# Tuning a nanobody against an HTH araC/xylS-type domain-containing protein

The target was an HTH araC/xylS-type domain-containing protein from Bacteroidota, possibly a single domain of it.

Target sequence: MKCEIADLQRANSLVEILENQKIFINPNLGPAQIAILSGVESGHLERSVLNHLGLSLRELTDMYRVQLASELLKKGAPYKVLYKYSGFRSFSCFESAINDIVY

Starting nanobody, numbered sequentially along the chain: QVQLQESGGGLVQAGGSLRLSCAASGSLSNVFLLGWYRQAPGKEREFVAGILPFGYRKYADSVKGRFTISRDNDTVYLQMNSLKPEDTAVYYCAAVLKTGSSGQALAYYWGQGTQVTVSS

Predicted complex (target, then binder):
Amino acid sequence: MKCEIADLQRANSLVEILENQKIFINPNLGPAQIAILSGVESGHLERSVLNHLGLSLRELTDMYRVQLASELLKKGAPYKVLYKYSGFRSFSCFESAINDIVY
Amino acid sequence: QVQLQESGGGLVQAGGSLRLSCAASGSLSNVFLLGWYRQAPGKEREFVAGILPFGYRKYADSVKGRFTISRDNDTVYLQMNSLKPEDTAVYYCAAVLKTGSSGQALAYYWGQGTQVTVSS
């Protein structure tokens, strides 16, 4: 009971930070950086997100990055540079994330 | 408010198949996840499968390759193939919505549940 409530609060806080602060644009954002920003140990945060949303922290972050990339593409940005402006470290990371989201 | 009604549960032999349905009604704007969770006796409720933004579909490792989630308008389906006794649980449809402009994150809505029992 206590763990379930705390898990919900951790998942809710992360989604709020990602959507409102757009921290996903930072390509160095990984589990350690996410934990620092959320104030929660990374293992607890990872479990909370997985338990309540079915996603790893990387998957959650990449989902927002791909959404931004899609918006930039609609505004005319060239496909080859989308990774840079949406927060991916490399073009291969961007392509990998797209493939995971499709399937 | 969101209302969810599950159907399709029942008793099935191991190796068999079931298809669960969830009729969703009410305000579904700002949906973050539409999907399925399950709870076996004496265990915590666990994520099974969900439809996330941008058409992303996610499955728990224990059901990958056997379960398929799909959506048709306001109805969400879970096709469960190659069922095992350990899949026995009450299955809940869930809608997870992003709350308003304040960023209070997520609000969870649950159906009443439908029992799935897999006999050996």
């Amino acid at each position: 009971m206590k763990c379930e409530i705390a898990d919900l609060q951790r998942a809710n806080s992360l989604v709020e930070i990602l959507e409102n602060q757009k921290i996903f644009i930072n390509p160095n954002l990984g589990p350690a950086q996410i934990a620092i920003l959320s104030g929660v140990e990374s293992g607890h945060l990872e479990r909370s997100v997985l338990n309540h949303l079915g996603l790893s922290l990387r998957e959650l972050t990449d989902m927002y990055r791909v959404q931004l990339a899609s918006e930039l593409l609609k505004k005319g940005a060239p496909y080859k540079v989308l990774y840079k402006y949406s927060g991916f470290r490399s073009f291969s990371c961007f392509e990998s994330a797209i493939n995971d989201i499709v399937y | 408010q969101v209302q969810l009604q599950e159907s399709g549960g029942g008793l099935v032999q191991a190796g068999g198949s079931l298809r669960l349905s969830c009729a969703a009604s009410g305000s579904l704007s700002n949906v973050f996840l539409l999907g399925w969770y399950r709870q076996a006796p004496g265990k915590e409720r666990e994520f099974v499968a969900g439809i996330l933004p941008f058409g992303y579909r996610k499955y728990a490792d224990s059901v990958k390759g056997r379960f398929t989630i799909s959506r048709d308008n306001d109805t969400v389906y879970l096709q469960m193939n190659s069922l095992k006794p350990e899949d026995t649980a009450v299955y809940y449809c869930a809608a997870v919505l992003k709350t308003g402009s304040s960023g209070q994150a997520l609000a969870y809505y649950w159906g009443q549940g439908t029992q799935v029992t897999v006999s050996s």

All structures and effects described here came from computation, and none was measured experimentally.

## Trial 1: Phe32His/Arg57Gln

The binder's Phe32, in CDR1, and Arg57, in CDR2, were replaced together. Neither had assignable contacts, because the starting design could not be placed reliably on the target. The variant scored below the start, which remained the working design. Its placement was also uncertain, so contacts could not explain the result.

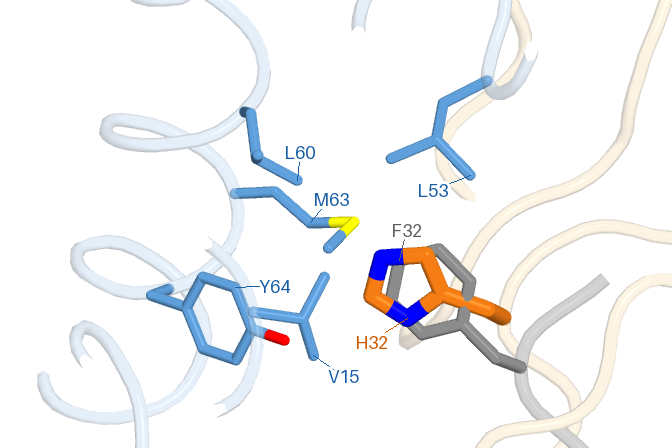
Phe32His near the target's Val15, Leu53 and Tyr64, with the old side chain gray, the new one orange and target residues blue. Here and below, any dashes link polar atoms that lie close in one sampled model; the discussion ignores those that don't recur across predictions.

## Trial 2: Tyr56Gln

The binder's Tyr56, in CDR2, likewise had no dependable contacts. Glutamine here was predicted to boost binding, and the variant became the working design. The nanobody now had a credible position, with Gln56 against the target's Ile101. A slimmer, flexible side chain may have fitted this target loop more easily than a ring.

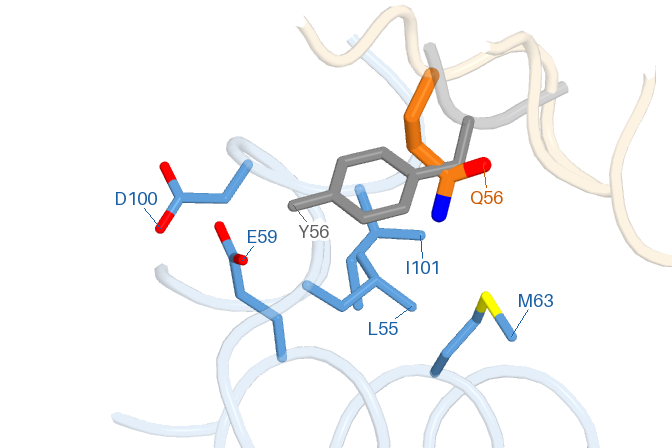
Tyr56Gln with the target's Met63, Asp100 and Ile101.

## Trial 3: Lys98Arg

Lys98, in CDR3, lay against the target's Glu19 and formed a salt bridge with it. Arginine scored about the same and was not adopted. It preserved the bridge and added a hydrogen bond to the target's Gln67, suggesting that either positive side chain could serve.

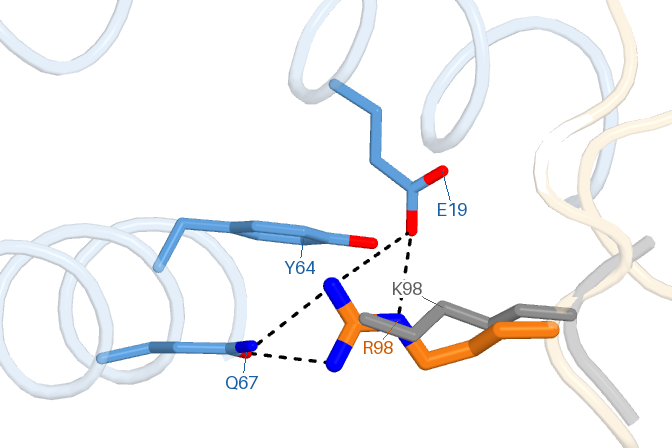
Lys98Arg with the target's Glu19, Tyr64 and Gln67.

## Trial 4: Phe32Tyr/Leu33Gln

In CDR1, Phe32 rested on the target's Leu53, Leu60 and Met63, while Leu33 also met Leu53. The double change was predicted to stabilize the complex and was kept.

Tyr32 contacted the target's Val15 and Leu53 and hydrogen-bonded to Tyr64. Gln33 stayed against Leu53 and bonded to its backbone. The nanobody also shifted: its Leu52 reached the target's Met63, and its Phe54 left Val66 and Ile101 for Tyr64. Polar groups at the edge of a hydrophobic patch may have defined the fit better, though the two contributions could not be separated.

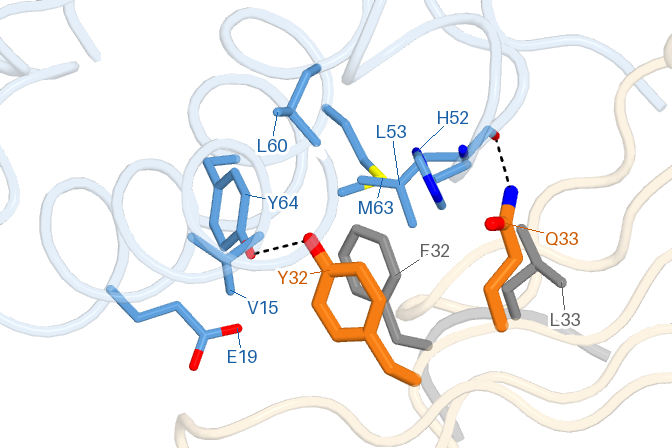
Phe32Tyr/Leu33Gln with the target's Val15, Leu53 and Tyr64.

## Trial 5: Gly55Glu/Lys98Arg/Thr99Gly/Tyr108Phe

Gly55 in CDR2 and Thr99 in CDR3 had no consistent target partners. Elsewhere in CDR3, Lys98 paired with the target's Glu19, and Tyr108 leaned on Leu8 and His52. This variant scored above the working design and replaced it.

Arg98 and Phe108 retained those partners, Glu55 grazed the target's Val102 and Tyr103, and Gly99 remained out of contact. The binder's Gln56 and framework Tyr37 gained hydrogen bonds to the target backbone at Met63 and Gly54, respectively. The benefit may therefore have been indirect, and no single change could claim it.

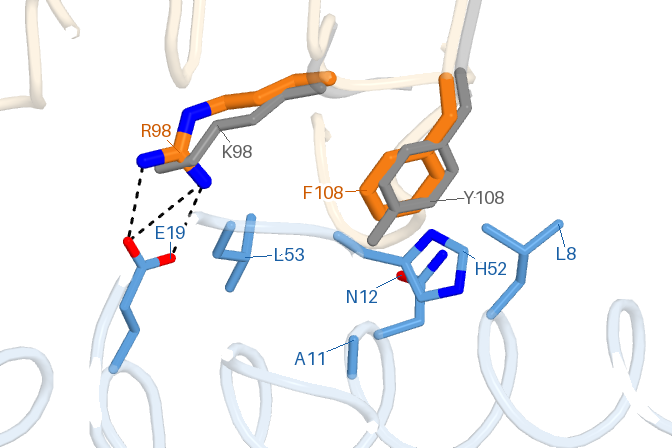
Tyr108Phe and Lys98Arg with the target's Leu8, Glu19 and His52.

## Trial 6: Lys58Val/Arg98Tyr/Phe108Leu

Lys58, in CDR2, touched the target's Leu55 and formed a salt bridge with Glu59. Arg98 bridged to Glu19, and Phe108 covered Leu8 and His52. The variant was predicted to bind much more weakly and was discarded. It could no longer be placed reliably. Removing both salt bridges was a plausible cause, although the smaller residue at 108 may have contributed.

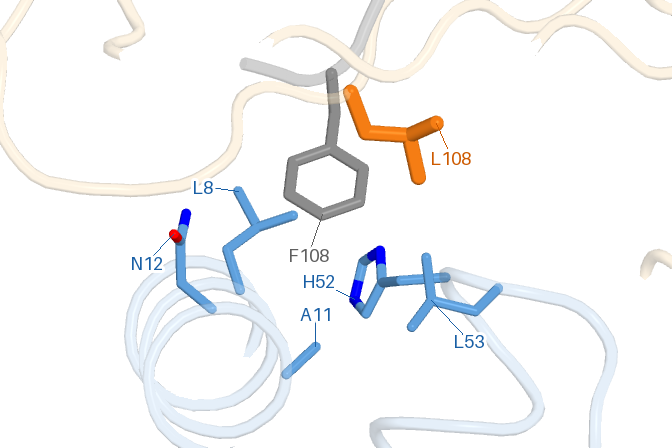
Phe108Leu, overlaid on the earlier design's pose, with the target's Leu8, His52 and Leu53.

## Trial 7: Phe108Gln

Here the binder's Phe108, lying against the target's Leu8 and His52, was changed alone. Glutamine was predicted to bind more tightly and entered the working design.

Gln108 gave up Leu8 but stayed against His52, hydrogen-bonding to both its side chain and its backbone. The binder's Tyr37 also bonded to that backbone. An amide can donate and accept hydrogen bonds, which probably suited this polar spot better than a phenyl ring.

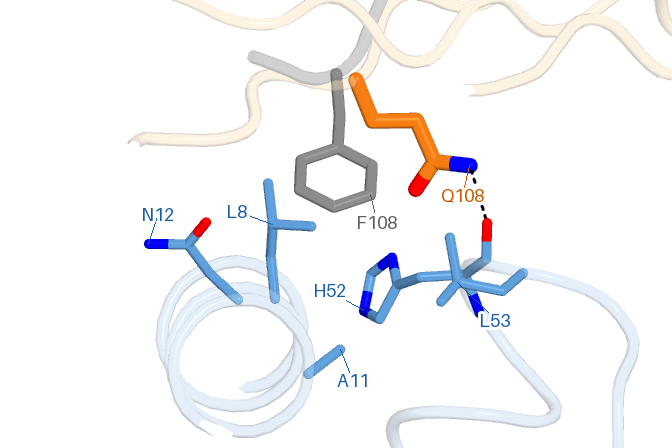
Phe108Gln with the target's Leu8, Asn12 and His52.

## Trial 8: Phe54Trp/Gln104Lys

Phe54, in CDR2, sat on the target's helical residues Met63, Tyr64 and Gln67, while Gln104, in CDR3, only brushed Asn12 and Glu16. Predicted binding was essentially unchanged, so the working design stood. Trp54 met the same residues, and Lys104 skimmed the target's Gln9. The larger ring apparently found nothing more to grip.

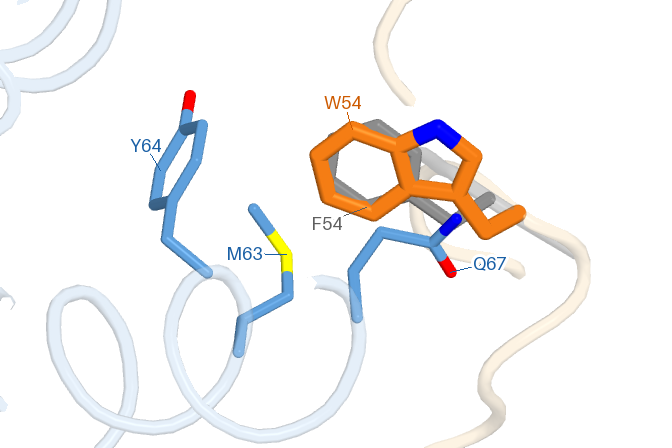
Phe54Trp with the target's Met63, Tyr64 and Gln67.

## Trial 9: Tyr32Met/Arg57Lys

The binder's Tyr32 touched the target's Val15 and Leu53 and hydrogen-bonded to Tyr64. Arg57 lay along Val102, joined to it by a backbone-to-backbone hydrogen bond. The pair was predicted to diminish binding and was dropped.

Lys57 preserved the Val102 contacts, and Met32 kept the hydrophobic ones but lost the bond to Tyr64. That loss was a likely cause, although the backbone bond to the target's Asn12 also moved from the binder's Leu106 to Gln104.

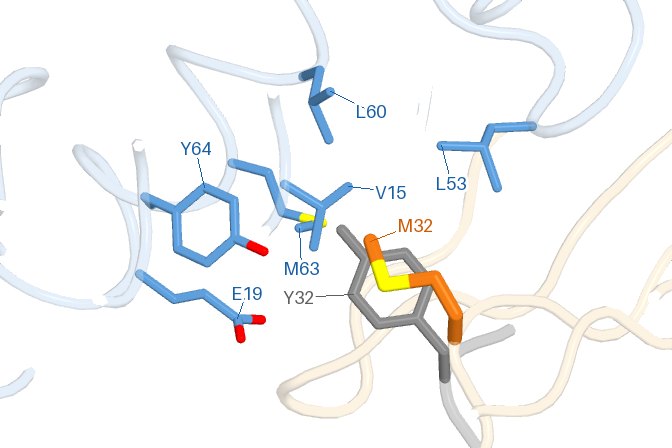
Tyr32Met with the target's Val15, Leu53 and Tyr64.

## Trial 10: Phe54Tyr/Lys58Leu/Ala105Met/Leu106Asp

Phe54 contacted the target's Met63, Tyr64 and Gln67, and Lys58 met Leu55 and paired with Glu59. In CDR3, Ala105 scarcely reached the target's Asn12, while Leu106 rested on Asn12 and Val15 and bonded to Asn12 through its own backbone.

The variant scored far below the working design and was set aside. No trustworthy binding position emerged. Losing the Glu59 salt bridge and putting a charge beside hydrophobic Val15 could both have been costly.

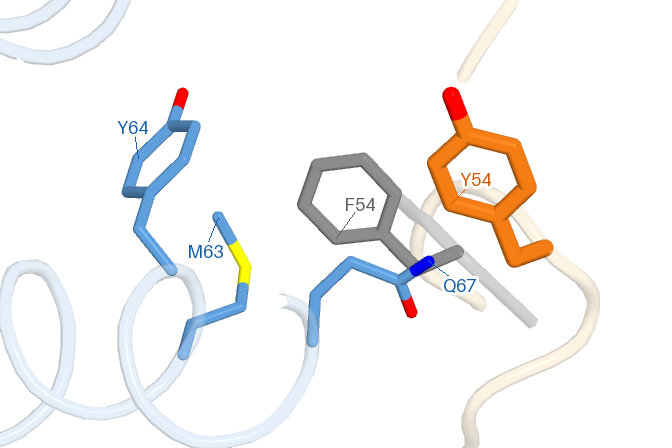
Phe54Tyr, overlaid on the earlier design's pose, with the target's Met63, Tyr64 and Gln67.

## Trial 11: Leu52Phe/Arg57Tyr/Ala105Pro

In CDR2, Leu52 touched the target's Met63, and Arg57 held Val102 through packing and a backbone bond. Ala105 lay just within reach of Asn12. Together the changes were predicted to boost binding, and all were carried forward.

Phe52 spanned the target's Leu53, Leu55 and Met63, although the binder's Phe54 lost Met63 and its Val96 lost Leu53. Tyr57 maintained the hold on Val102, and Pro105 lightly touched Gln9 and Asn12. Fuller coverage of the hydrophobic patch or a stiffer CDR3 could have helped, but neither was tested alone.

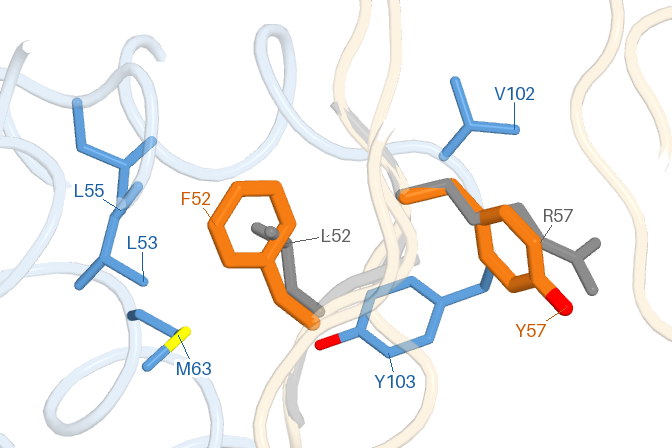
Arg57Tyr and Leu52Phe with the target's Leu53, Leu55, Met63 and Val102.

## Trial 12: Gln56Lys/Lys58Arg

The binder's Gln56 nestled against the target's Met63, Ile101 and Tyr103 and bonded to the Met63 backbone. Lys58 contacted Leu55 and bridged to Glu59. These changes were predicted to destabilize the complex severely and were rejected.

Arg58 retained the salt bridge, but Lys56 touched only Ile101. The missing bond and packing pointed toward position 56, though a poorer fit of arginine could not be excluded.

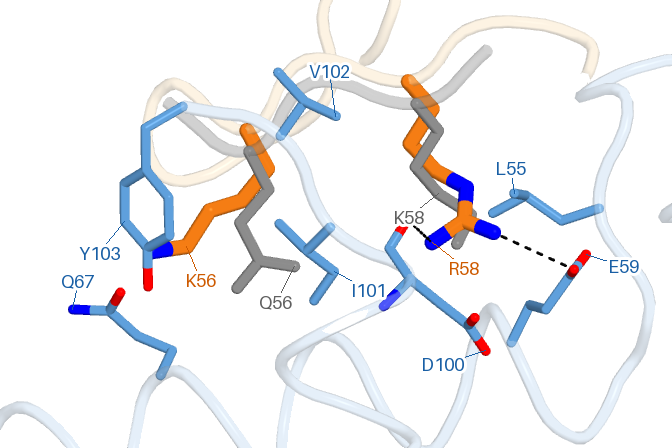
Lys58Arg and Gln56Lys with the target's Leu55, Glu59 and Ile101.

## Trial 13: Phe52Tyr/Tyr57Asn/Leu106Phe

The binder's Phe52 covered the target's Leu53, Leu55 and Met63, Tyr57 held Val102, and Leu106 engaged Asn12 and Val15. The variant scored level with the working design, which was retained.

Tyr52 and Asn57 added hydrogen bonds to the target backbone at Leu53 and Val102, and Phe106 reached Leu8. However, the bonds from binder position 106 to Asn12 and from Tyr37 to His52 disappeared. Gains and losses may have cancelled.

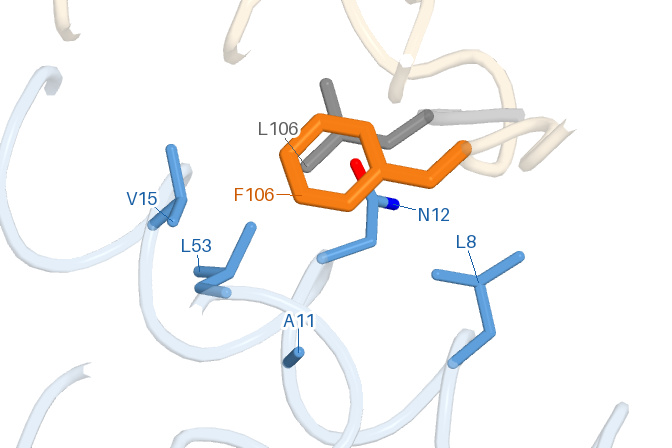
Leu106Phe with the target's Leu8, Asn12 and Val15.

## Trial 14: Val96Asn

Val96, in CDR3, made only glancing contact with the target's His52 and Leu53. Asparagine was predicted to bind more weakly and was not kept. It bonded to the His52 backbone, but the binder's Leu106 lost the target's Val15. The new bond perhaps failed to repay that loss and the cost of stripping water from an amide.

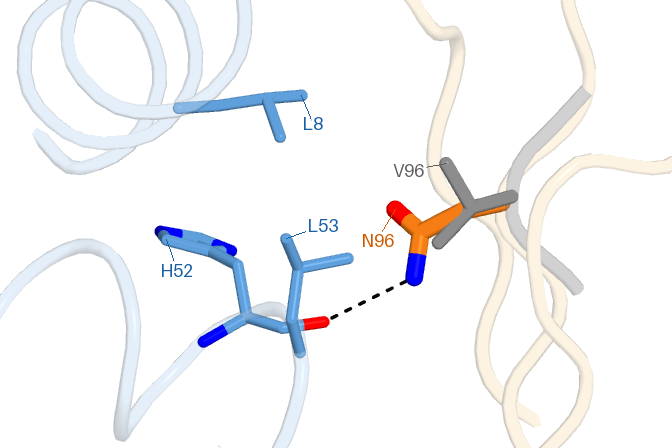
Val96Asn with the target's Leu8, His52 and Leu53.

## Trial 15: Gln108Phe

The binder's Gln108, bonded to the side chain and backbone of the target's His52, was returned to phenylalanine. Predicted binding fell sharply, so glutamine stayed.

The ring touched the target's Leu8, His52 and Leu53 but could not replace those bonds, and the binder's Tyr37 switched from the His52 backbone to that of Gly54. As in trial 7, hydrogen bonding here seemed worth more than broader packing.

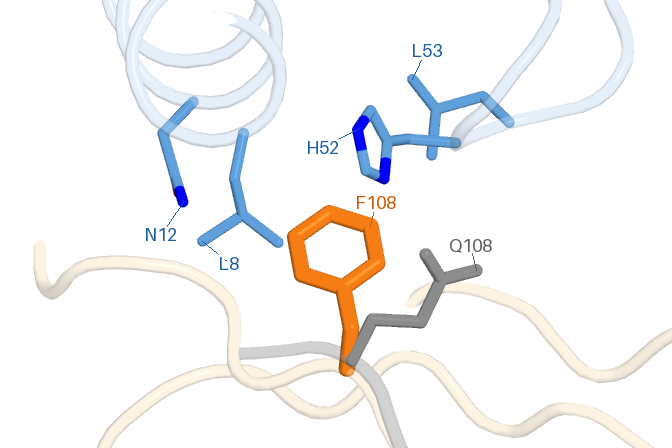
Gln108Phe with the target's Leu8, His52 and Leu53.

## Trial 16: Gln108Tyr

The same His52-bound glutamine was next replaced by tyrosine, the starting residue. This scored far below the working design and was discarded. Tyr108 lay against the target's Leu8 and His52 and hydrogen-bonded to Asn12 instead. A polar group alone was apparently insufficient unless it was placed to engage His52.

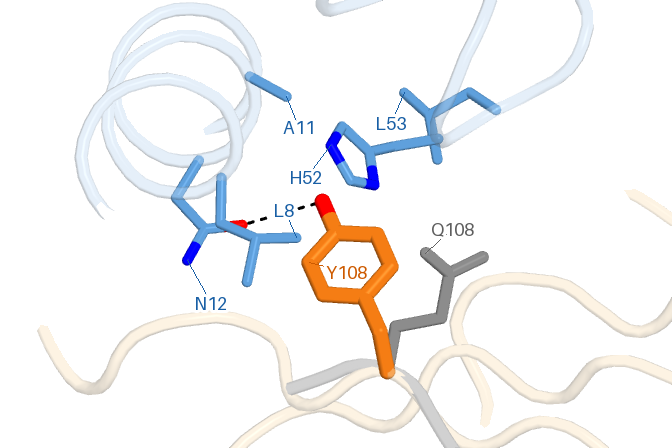
Gln108Tyr with the target's Leu8, Asn12 and His52.

## Trial 17: Tyr32Asn

The binder's Tyr32 spanned the target's Val15 and Leu53, with its hydroxyl bonded to Tyr64. Asparagine was predicted to diminish binding greatly, and tyrosine was retained.

Asn32 kept Val15 and bonded to the target's Asn12, but reached neither Leu53 nor Tyr64. The binder's Tyr37 and Leu106 also lost their hydrogen bonds. The short side chain probably left a gap that unsettled its neighbors.

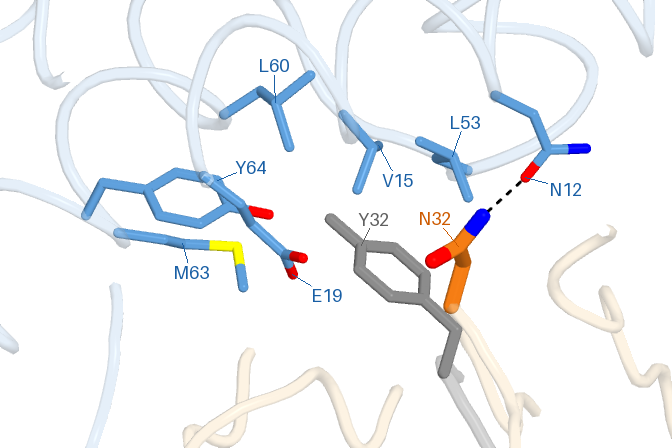
Tyr32Asn with the target's Asn12, Val15, Leu53 and Tyr64.

## Trial 18: Tyr32Phe/Gln33Leu/Glu55Gly/Gln56Tyr

These changes restored starting residues. Tyr32 bonded to the target's Tyr64, Gln33 and Gln56 bonded to the backbones of Leu53 and Met63, and Glu55 grazed Val102 and Tyr103. The reversion was predicted to bind far more weakly and was rejected.

Phe32 and Leu33 still met the target's Leu53, Tyr56 spread over Leu55, Met63, Asp100 and Ile101, and Gly55 made no lasting contact. The hydrogen bonds from 32, 33 and 56 were gone, and the extensive packing apparently did not compensate.

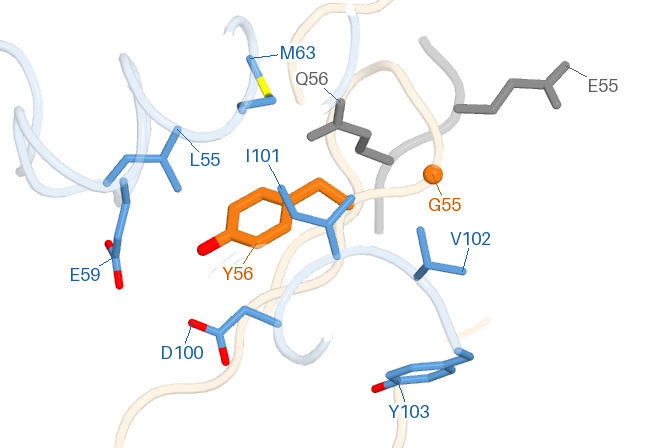
Gln56Tyr and Glu55Gly with the target's Leu55, Met63, Asp100 and Ile101.

## Trial 19: Phe54Tyr/Gln56Tyr/Tyr57Lys

In CDR2, Phe54 rested on the target's Tyr64 and Gln67, Gln56 engaged Met63, Ile101 and Tyr103, and Tyr57 held Val102. The variant scored below the working design and was not adopted.

Tyr54 kept the same partners, while Tyr56 traded the Met63 backbone bond for bonds to the target's Gln67. Lys57 lost the backbone bond to Val102. Because lysine had kept that bond in trial 9, the ring at 56 may have displaced the loop.

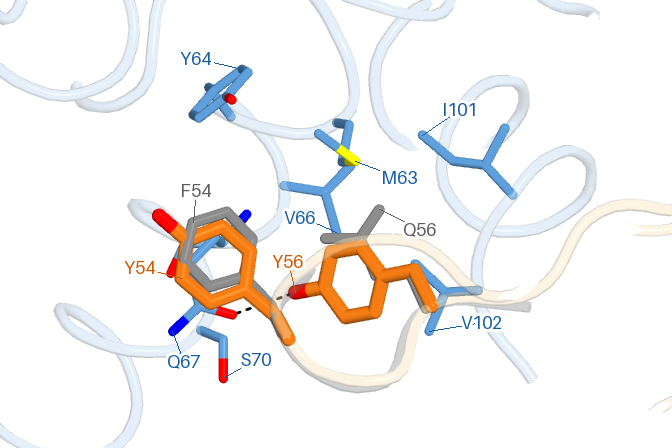
Gln56Tyr and Phe54Tyr with the target's Met63, Tyr64, Gln67 and Ile101.

## The best design and what this target wants

The best design came from trial 11. It had a confidently modelled interface and was predicted to bind far more tightly than the start. It carried Phe32Tyr/Leu33Gln/Leu52Phe/Gly55Glu/Tyr56Gln/Arg57Tyr/Lys98Arg/Thr99Gly/Ala105Pro/Tyr108Gln.

Final sequence: QVQLQESGGGLVQAGGSLRLSCAASGSLSNVYQLGWYRQAPGKEREFVAGIFPFEQYKYADSVKGRFTISRDNDTVYLQMNSLKPEDTAVYYCAAVLRGGSSGQPLAQYWGQGTQVTVSS

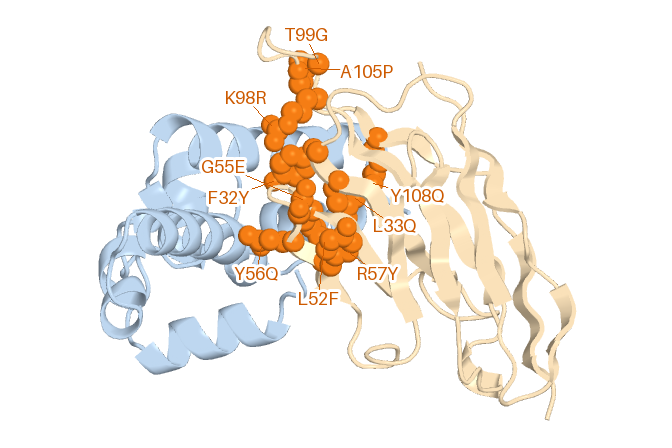
The whole final complex, with the target pale blue, the binder pale orange and side chains that differ from the start as orange spheres.

The predictions favored covering the target's hydrophobic Val15, Leu53, Leu55 and Met63 while making well-placed hydrogen bonds around them. Single changes gave the clearest support to three binder residues: Tyr32, long enough to reach the target's Tyr64; Gln56, bonded to the Met63 backbone; and Gln108, bonded to His52.

Combined changes also favored Gln33 beside the target's Leu53, an aromatic ring at binder position 52, and hydrophobic residues at 54 and 106. Positive side chains at 58 and 98 complemented the target's Glu59 and Glu19, with lysine the safer choice at 58. Position 57 accepted varied side chains while its backbone stayed paired with the target's Val102.

The predictions argued against aromatic rings at binder positions 56 and 108, a short side chain at 32, asparagine at 96, and combinations that removed the salt bridges. Extra contacts were not enough when they came at the expense of these established interactions.